Scientist: The target is a dinitrogenase iron-molybdenum cofactor biosynthesis domain-containing protein from Campylobacterota.

Target sequence: MKIIITSDGEWMNSKFCPHFEECKYIILYDTKTKEYSSMKSPAYQTKDKNKLISFLKAIFMKNIITGKDIDDKYFKIYIPQKKEATIEEVLIEFLESLNI

Starting nanobody, numbered sequentially along the chain: EVQLQESGGGLVQAGGSLRLSCAASGRTSSISGIGWFRQAPGKEREFVAEIMLRLGATYYADSVKGRFTISRDNAKNTVYLQMNSLKPEDTAVYYCAARGAGSDEPDYWGQGTQVTVSS

In silico complex, binder last:
């Protein structure tokens, strides 16, 4: 399973960003390989959520951890209970919710 | 304080392999990730790889993907860097580095171990 997390920074120990279109980075985590990568969000400069939505659809990313539902049936949105947390912490919360 | 001790560096021919070790001691509960940086003569220090101690998540610089593998022991006190298909451009001092939660830069550094890849 591949998961996208909205982030203030490039690393697993960076601060989770609950704001989908305002995040500076997105983190991609693969649960099968346990590898992650990061990139600047396509939405960051313009704060246009549609740029990030279009990008994620183009790379077939469905599982998103962010602060609120983005009202698009393509995506499965997980909203962390603890929003003041690191990327690793919100990711662990999500994975525990799936019993994996 | 956390102390980091590297070992396993040396001289190897191109195409060869080395395994670096980083032993962490002291207040290791305060660190969230351990990784490796390297610095070649006349160049800036660059990121190589990192492993997260809770999740086991790994991240690699593009220049080493598919050739290097970072791993940890079950006690999480030792981190390894398996370096395969080594190239002359991998020649550098390799530093173990550790970061705490929320840190964008490493908080702790080892003294470094020399890796030299001859053609």
């Amino acid at each position: 399973m591949k998961i996208i997390i909205t982030s203030d920074g490039e690393w697993m120990n960076s601060k989770f960003c609950p704001h989908f279109e305002e995040c500076k980075y997105i983190i991609l985590y693969d649960t099968k390989t346990k590898e992650y990568s990061s990139m600047k969000s396509p939405a960051y400069q313009t704060k246009d959520k549609n740029k990030l939505i279009s990008f994620l659809k183009a790379i077939f990313m469905k599982n998103i951890i962010t602060g609120k539902d983005i009202d698009d049936k393509y995506f499965k949105i997980y909203i962390p209970q603890k929003k003041e947390a690191t990327i690793e912490e919100v990711l662990i919360e999500f994975l525990e919710s799936l019993n994996i | 304080e956390v102390q980091l001790q590297e070992s396993g560096g040396g001289l190897v021919q191109a195409g060869g392999s080395l395994r670096l070790s980083c032993a962490a001691s002291g207040r290791t509960s305060s660190i969230s990730g351990i990784g490796w940086f390297r610095q070649a003569p006349g160049k800036e220090r660059e990121f190589v790889a990192e492993i997260m101690l809770r999740l086991g998540a790994t991240y690699y610089a593009d220049s080493v993907k598919g050739r290097f593998t970072i791993s940890r022991d079950n006690a999480k006190n030792t981190v390894y860097l398996q370096m395969n298909s080594l190239k002359p451009e991998d020649t550098a001092v390799y530093y173990c580095a550790a970061r705490g939660a929320g840190s964008d830069e490493p908080d702790y550094w080892g003294q470094g171990t020399q890796v030299t890849v001859s053609s």

Colleague: All structures and binding effects here are model predictions, not experimental findings.

Scientist: What happens with Met52 to Trp and Tyr59 to Lys, both in the binder's CDR2?

Colleague: The pair comes out ahead in the prediction and becomes the working design. Met52 rests against target Met12 and Glu88, whereas Trp spreads over Trp11, Met12, Asn13 and Tyr36, hydrogen bonding to the last. Lys59 keeps the tyrosine's packing against target Trp11 and Tyr36, and trades contact with Ser37 for a hydrogen bond to Ser38. This variant alone cannot say which mutation matters.

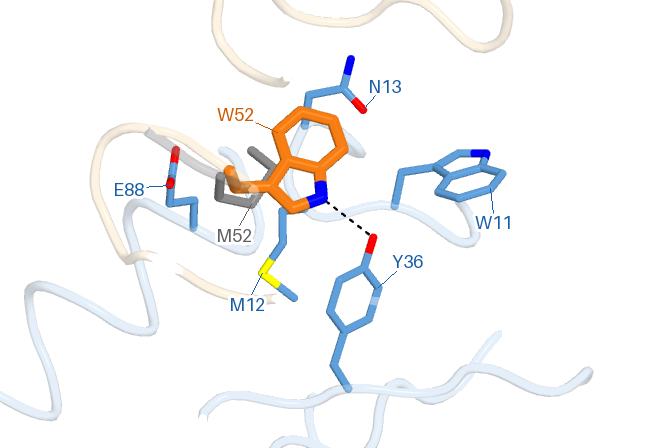
Binder Met52 to Trp, with the old side chain gray, the new one orange, and target Trp11, Met12, Asn13, Tyr36 and Glu88 blue. In every panel, a dashed line is a polar contact in that particular model; a bond that most other predictions lack is treated as absent in the text.

Scientist: And Leu55 to Met, in the same loop?

Colleague: It is predicted to be tolerated, with no real gain, so Leu stays. Both side chains lie against target Tyr29, Glu88 and Leu91. Met also reaches Ile92 but loses a backbone hydrogen bond to Glu88, perhaps an even trade.

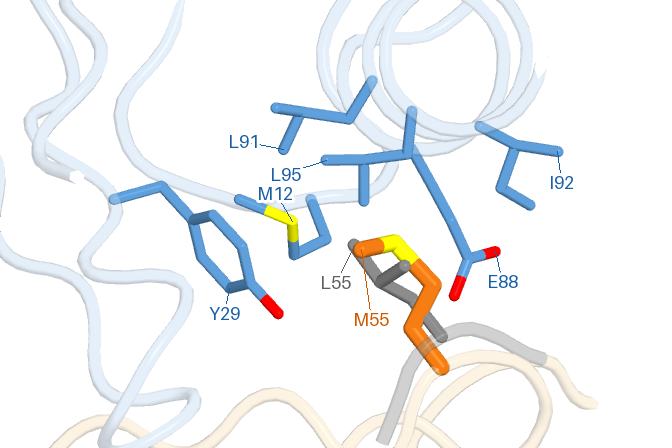
Binder Leu55 to Met, near target Tyr29, Glu88, Leu91 and Ile92.

Scientist: What about Glu50 to Arg with Arg54 to Gly, also in CDR2?

Colleague: That falls far behind in the prediction and is dropped. In the working design, Glu50 only grazes target Trp11 and Tyr36, while Arg54 leans on Glu88 and Ile92 and makes a backbone hydrogen bond to Glu88. The variant cannot be placed reliably on the target, so the charge reversal, the lost side chain or both could be responsible.

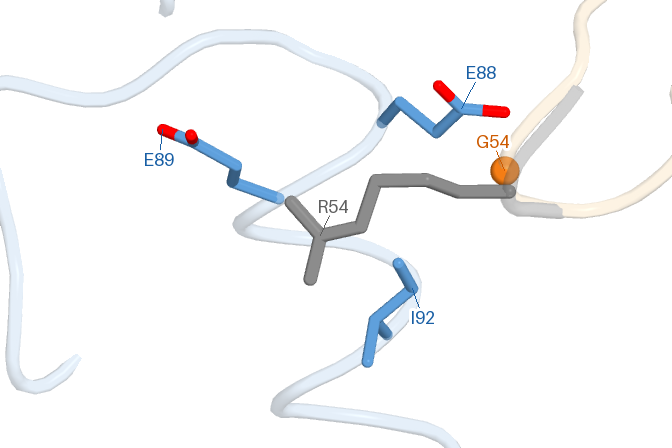
Binder Arg54 to Gly, near target Glu88, Glu89 and Ile92.

Scientist: How does Gly102 to Leu fare, in CDR3?

Colleague: The prediction stays level, and Gly remains. Leu preserves the backbone-to-backbone hydrogen bond with target Asn13 and adds contact with Lys15. There seems to be room for a side chain, though this one earns nothing.

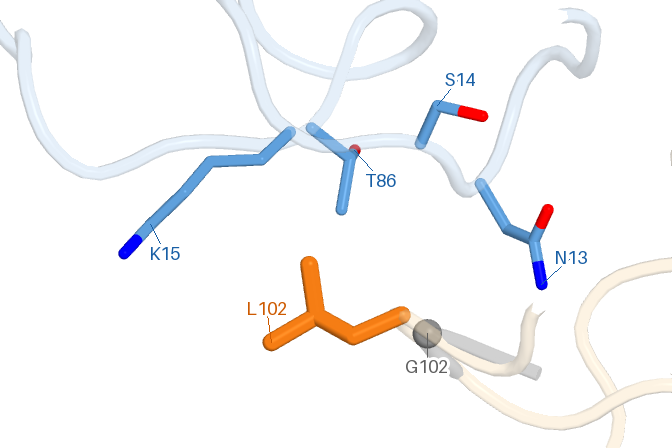
Binder Gly102 to Leu, near target Asn13, Ser14, Lys15 and Thr86.

Scientist: Suppose Leu55 to Phe is combined with Gly102 to Asp?

Colleague: The combination is predicted to be damaging and is set aside. Phe extends the leucine's contacts to target Met12, Ile92 and Leu95, but gives up the backbone hydrogen bond to Glu88. Asp102 loses the backbone pairing with target Asn13, and binder Ala57 leaves target Tyr29. The extra packing may not repay those losses, though neither mutation is isolated.

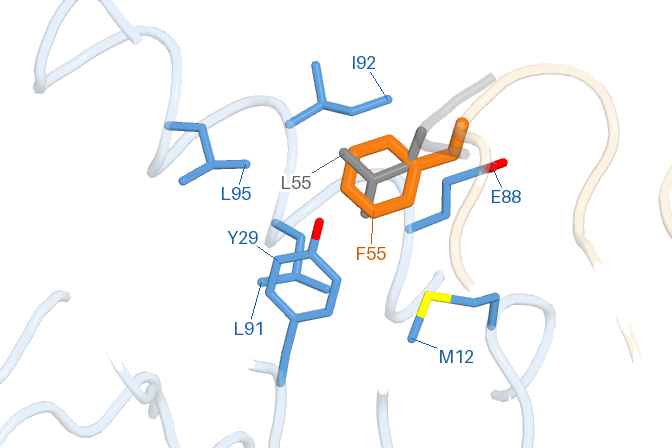
Binder Leu55 to Phe, near target Met12, Tyr29, Glu88, Leu91, Ile92 and Leu95.

Scientist: What does Thr58 to Leu do in CDR2?

Colleague: It is predicted to be advantageous and joins the working design. Both residues pair their backbone with target Lys34 and Tyr36, along a strand. Leu also lies against Lys34 and Glu35, although binder Ala57 loses contact with target Tyr29. Even charged residues have nonpolar carbon stems, and covering these probably explains the gain.

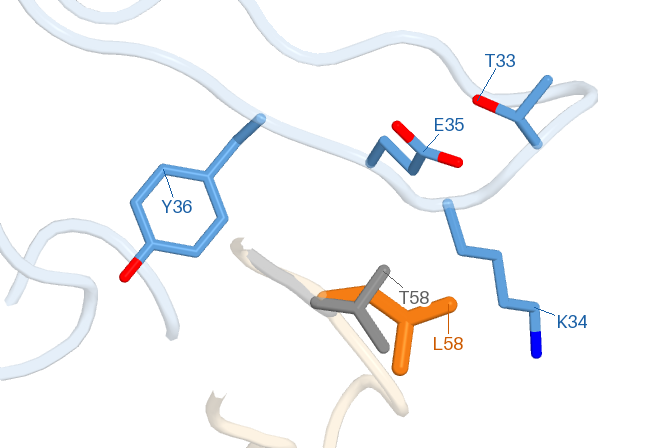
Binder Thr58 to Leu, near target Thr33, Lys34, Glu35 and Tyr36.

Scientist: And Arg54 to Lys together with Ala57 to Arg, in that loop?

Colleague: This variant comes out far behind in the prediction and is discarded. Arg54, which now also forms a salt bridge with target Glu89, gives way to a Lys that hardly reaches Glu88. Arg57 keeps the alanine's contacts with target Met12 and Tyr36, and gains packing on Leu91, a hydrogen bond to Tyr29 and a salt bridge with Glu88. Yet binder Leu55 loses its hold on target Tyr29 and its hydrogen bond to Glu88, and binder Trp52 leaves target Trp11. The bulky Arg may crowd its neighbors, but Lys54 could also be the cause.

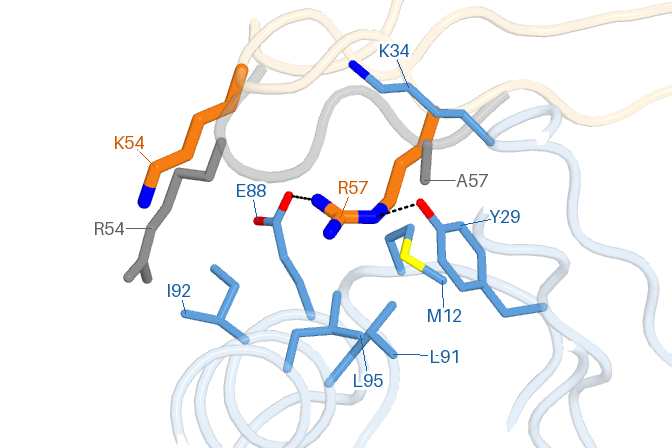
Binder Ala57 to Arg and Arg54 to Lys, near target Met12, Tyr29, Glu88, Leu91 and Ile92.

Scientist: What about Trp52 to Phe with its neighbor Leu53 to Ile?

Colleague: The prediction hardly moves, so neither is adopted. Phe still covers target Met12, Asn13 and Tyr36, without the Trp11 contact or the hydrogen bond to Tyr36, which suggests both are dispensable. At binder position 53, Leu and Ile merely brush target Glu88.

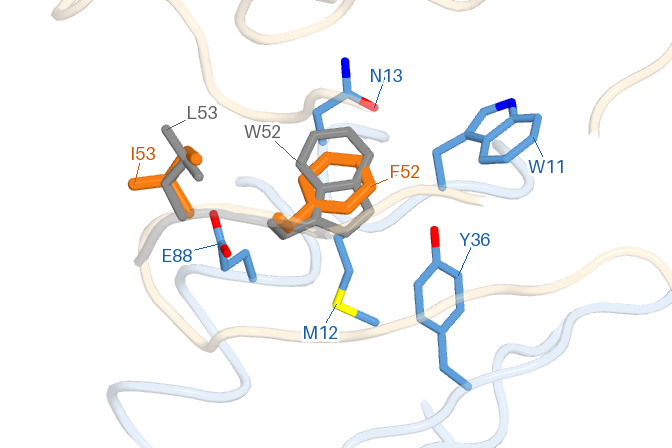
Binder Trp52 to Phe and Leu53 to Ile, near target Trp11, Met12, Asn13, Tyr36 and Glu88.

Scientist: How about Glu50 to Phe by itself?

Colleague: It comes out behind in the prediction, and Glu stays. Either residue only skims target Trp11, and binder Ala57 even regains contact with target Tyr29, so the contacts do not explain the loss.

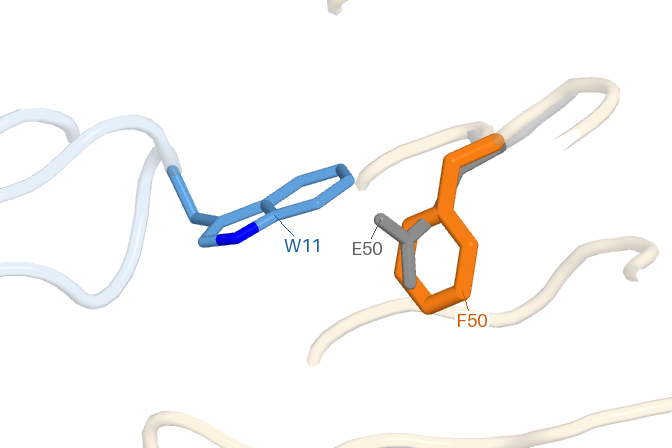
Binder Glu50 to Phe, near target Trp11.

Scientist: What follows from Leu55 to Pro in CDR2 and Ser103 to Ile in CDR3?

Colleague: They are predicted to be tolerated but bring no advantage, and are left out. Pro gives up target Tyr29 and Glu88, keeps Leu91, and adds Leu95 and a backbone hydrogen bond to Lys34. Ile103 trades a backbone hydrogen bond to target Asn13 for packing against Lys15. Binder Gly100 also releases Asn13, but the backbones of binder Gly102 and Asp104 take it up, which may compensate.

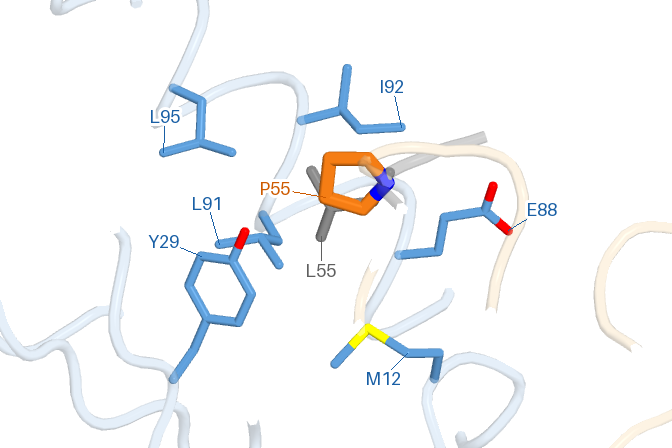
Binder Leu55 to Pro, near target Tyr29, Glu88, Leu91 and Leu95.

Scientist: And Arg54 to Met with Lys59 to Arg?

Colleague: These come out about even in the prediction, leaving the working design unchanged. Met54 keeps the packing against target Glu88 and Ile92 and the backbone hydrogen bond to Glu88, so the lost salt bridge with Glu89 may be inessential. Arg59 repeats the lysine's contacts with target Trp11, Tyr36 and Ser38, and adds a hydrogen bond to the Glu10 backbone.

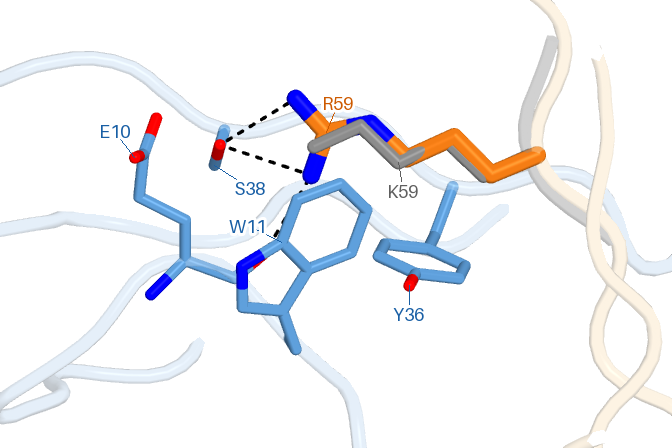
Binder Lys59 to Arg, near target Glu10, Trp11, Tyr36 and Ser38.

Scientist: What of Lys59 to His, along with Gly100 to Asn in CDR3?

Colleague: The prediction puts this variant behind, and it is not kept. His still sits against target Trp11 and Tyr36, but hydrogen bonds to Tyr36 instead of Ser38. Asn100 retains the glycine's backbone hydrogen bond to target Asn13. The shorter reach and weaker charge of His are plausible causes, though Asn may contribute.

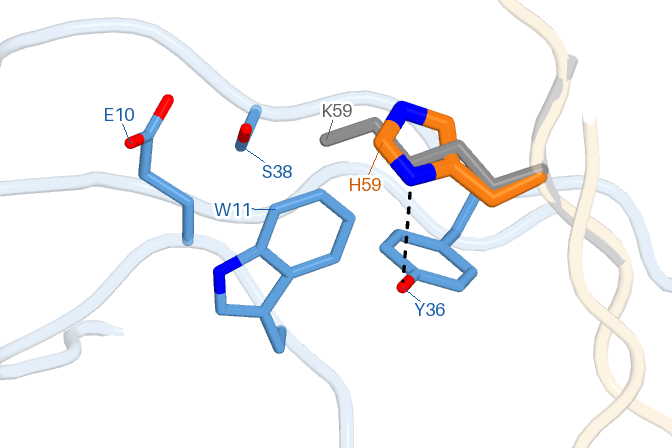
Binder Lys59 to His, near target Glu10, Trp11, Tyr36 and Ser38.

Scientist: What if only Trp52 goes back to Met?

Colleague: The reversal is predicted to be tolerated, with little change, so Trp remains. Met touches just target Met12 and Glu88, giving up Trp11, Asn13 and Tyr36, while binder Asp104 gains a hydrogen bond to target Ser14. The tryptophan's broad footprint apparently adds little.

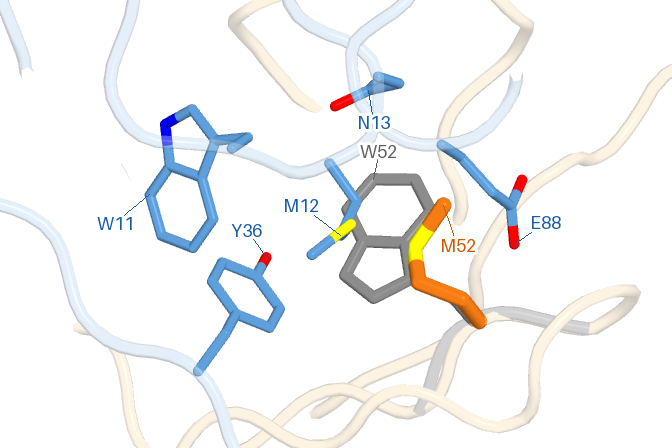
Binder Trp52 to Met, near target Trp11, Met12, Asn13, Tyr36 and Glu88.

Scientist: And if only Lys59 goes back to Tyr?

Colleague: That is predicted to be damaging, so Lys is retained. Tyr packs against target Trp11 and Tyr36 too, but lacks the hydrogen bond to Ser38. The two reversals point to Lys59 as the likelier source of the first gain. A long, positive side chain probably suits this spot because its stem lies along the aromatic rings while its tip reaches Ser38.

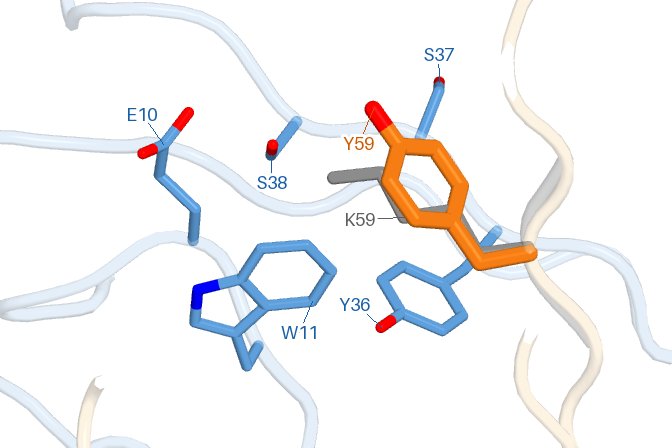
Binder Lys59 to Tyr, near target Glu10, Trp11, Tyr36, Ser37 and Ser38.

Scientist: How do Glu50 to His and Gly100 to Glu fare?

Colleague: Together they are predicted to be very damaging, and both are dropped. Binder position 50 goes from grazing target Trp11 to having no consistent contact, and Glu100 loses the glycine's backbone hydrogen bond to target Asn13. Blame cannot be divided, but every variant replacing Glu50 has fallen behind, so it may help support the binder's own structure.

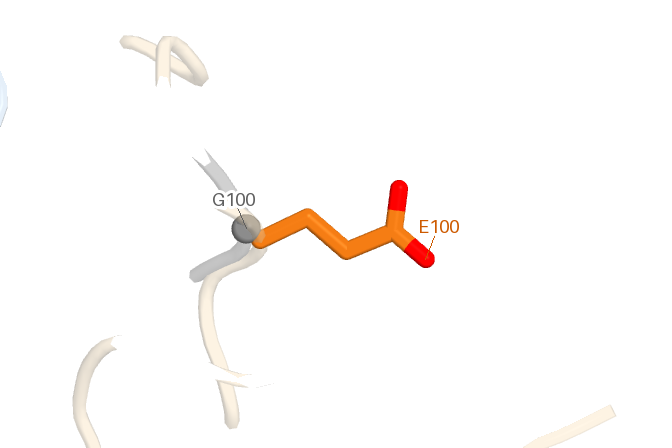
Binder Gly100 to Glu, with no target residue close enough to be drawn.

Scientist: What about Ala101 to Lys and Gly102 to Tyr, in CDR3?

Colleague: They come out ahead in the prediction and enter the working design, where both old residues have only a faint contact with target Asn13. Lys101 lies against target Thr86 and forms a salt bridge with Glu89. Tyr102 restores the backbone pairing with target Asn13 and covers Ser14, Lys15, Ala85 and Thr86. A broad ring may span these two target loops better than Leu, but the credit belongs to the pair.

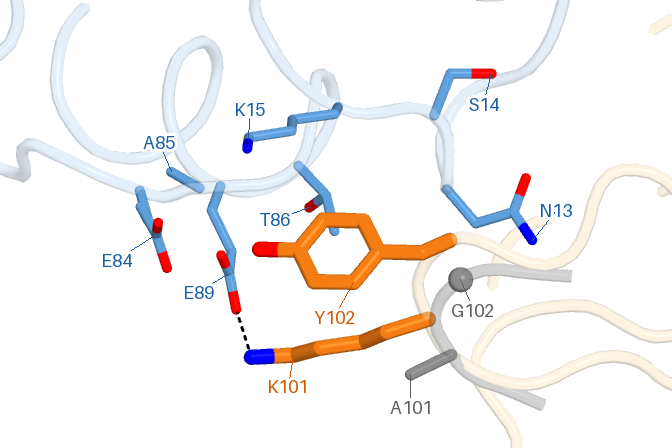
Binder Gly102 to Tyr and Ala101 to Lys, near target Asn13, Ser14, Lys15, Ala85, Thr86 and Glu89.

Scientist: Which design is best overall, then?

Colleague: The one carrying Met52 to Trp, Thr58 to Leu, Tyr59 to Lys, Ala101 to Lys and Gly102 to Tyr. It comes out far ahead of the start in the prediction, with a confidently modelled interface.

Its sequence is: EVQLQESGGGLVQAGGSLRLSCAASGRTSSISGIGWFRQAPGKEREFVAEIWLRLGALKYADSVKGRFTISRDNAKNTVYLQMNSLKPEDTAVYYCAARGKYSDEPDYWGQGTQVTVSS

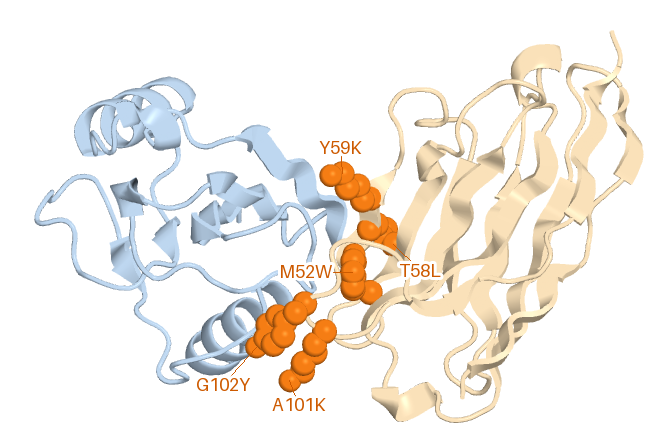
The final complex, with the target pale blue, the binder pale orange and side chains that differ from the start as orange spheres.

Scientist: So what does this target want from a binder?

Colleague: The predictions favor a CDR2 whose backbone pairs with the target strand at Lys34 and Tyr36, with Leu at binder position 58 covering Glu35, and Lys or Arg at 59 reaching Ser38. Binder positions 52, 54 and 55 supply packing around target Met12, Tyr29 and the Glu88 helix, and allow some choice: Trp, Phe or Met at 52, Arg or Met at 54, and Leu, Met or Pro at 55. In CDR3, they favor backbone hydrogen bonds to target Asn13, with Lys101 facing target Glu89 and Tyr102 bridging the target's loops.

They disfavor replacing binder Glu50 or putting Tyr at 59. On the weaker evidence of paired mutations, they also argue against Gly or Lys at 54, Phe at 55, Arg at 57, His at 59, Asn or Glu at 100, and Asp at 102.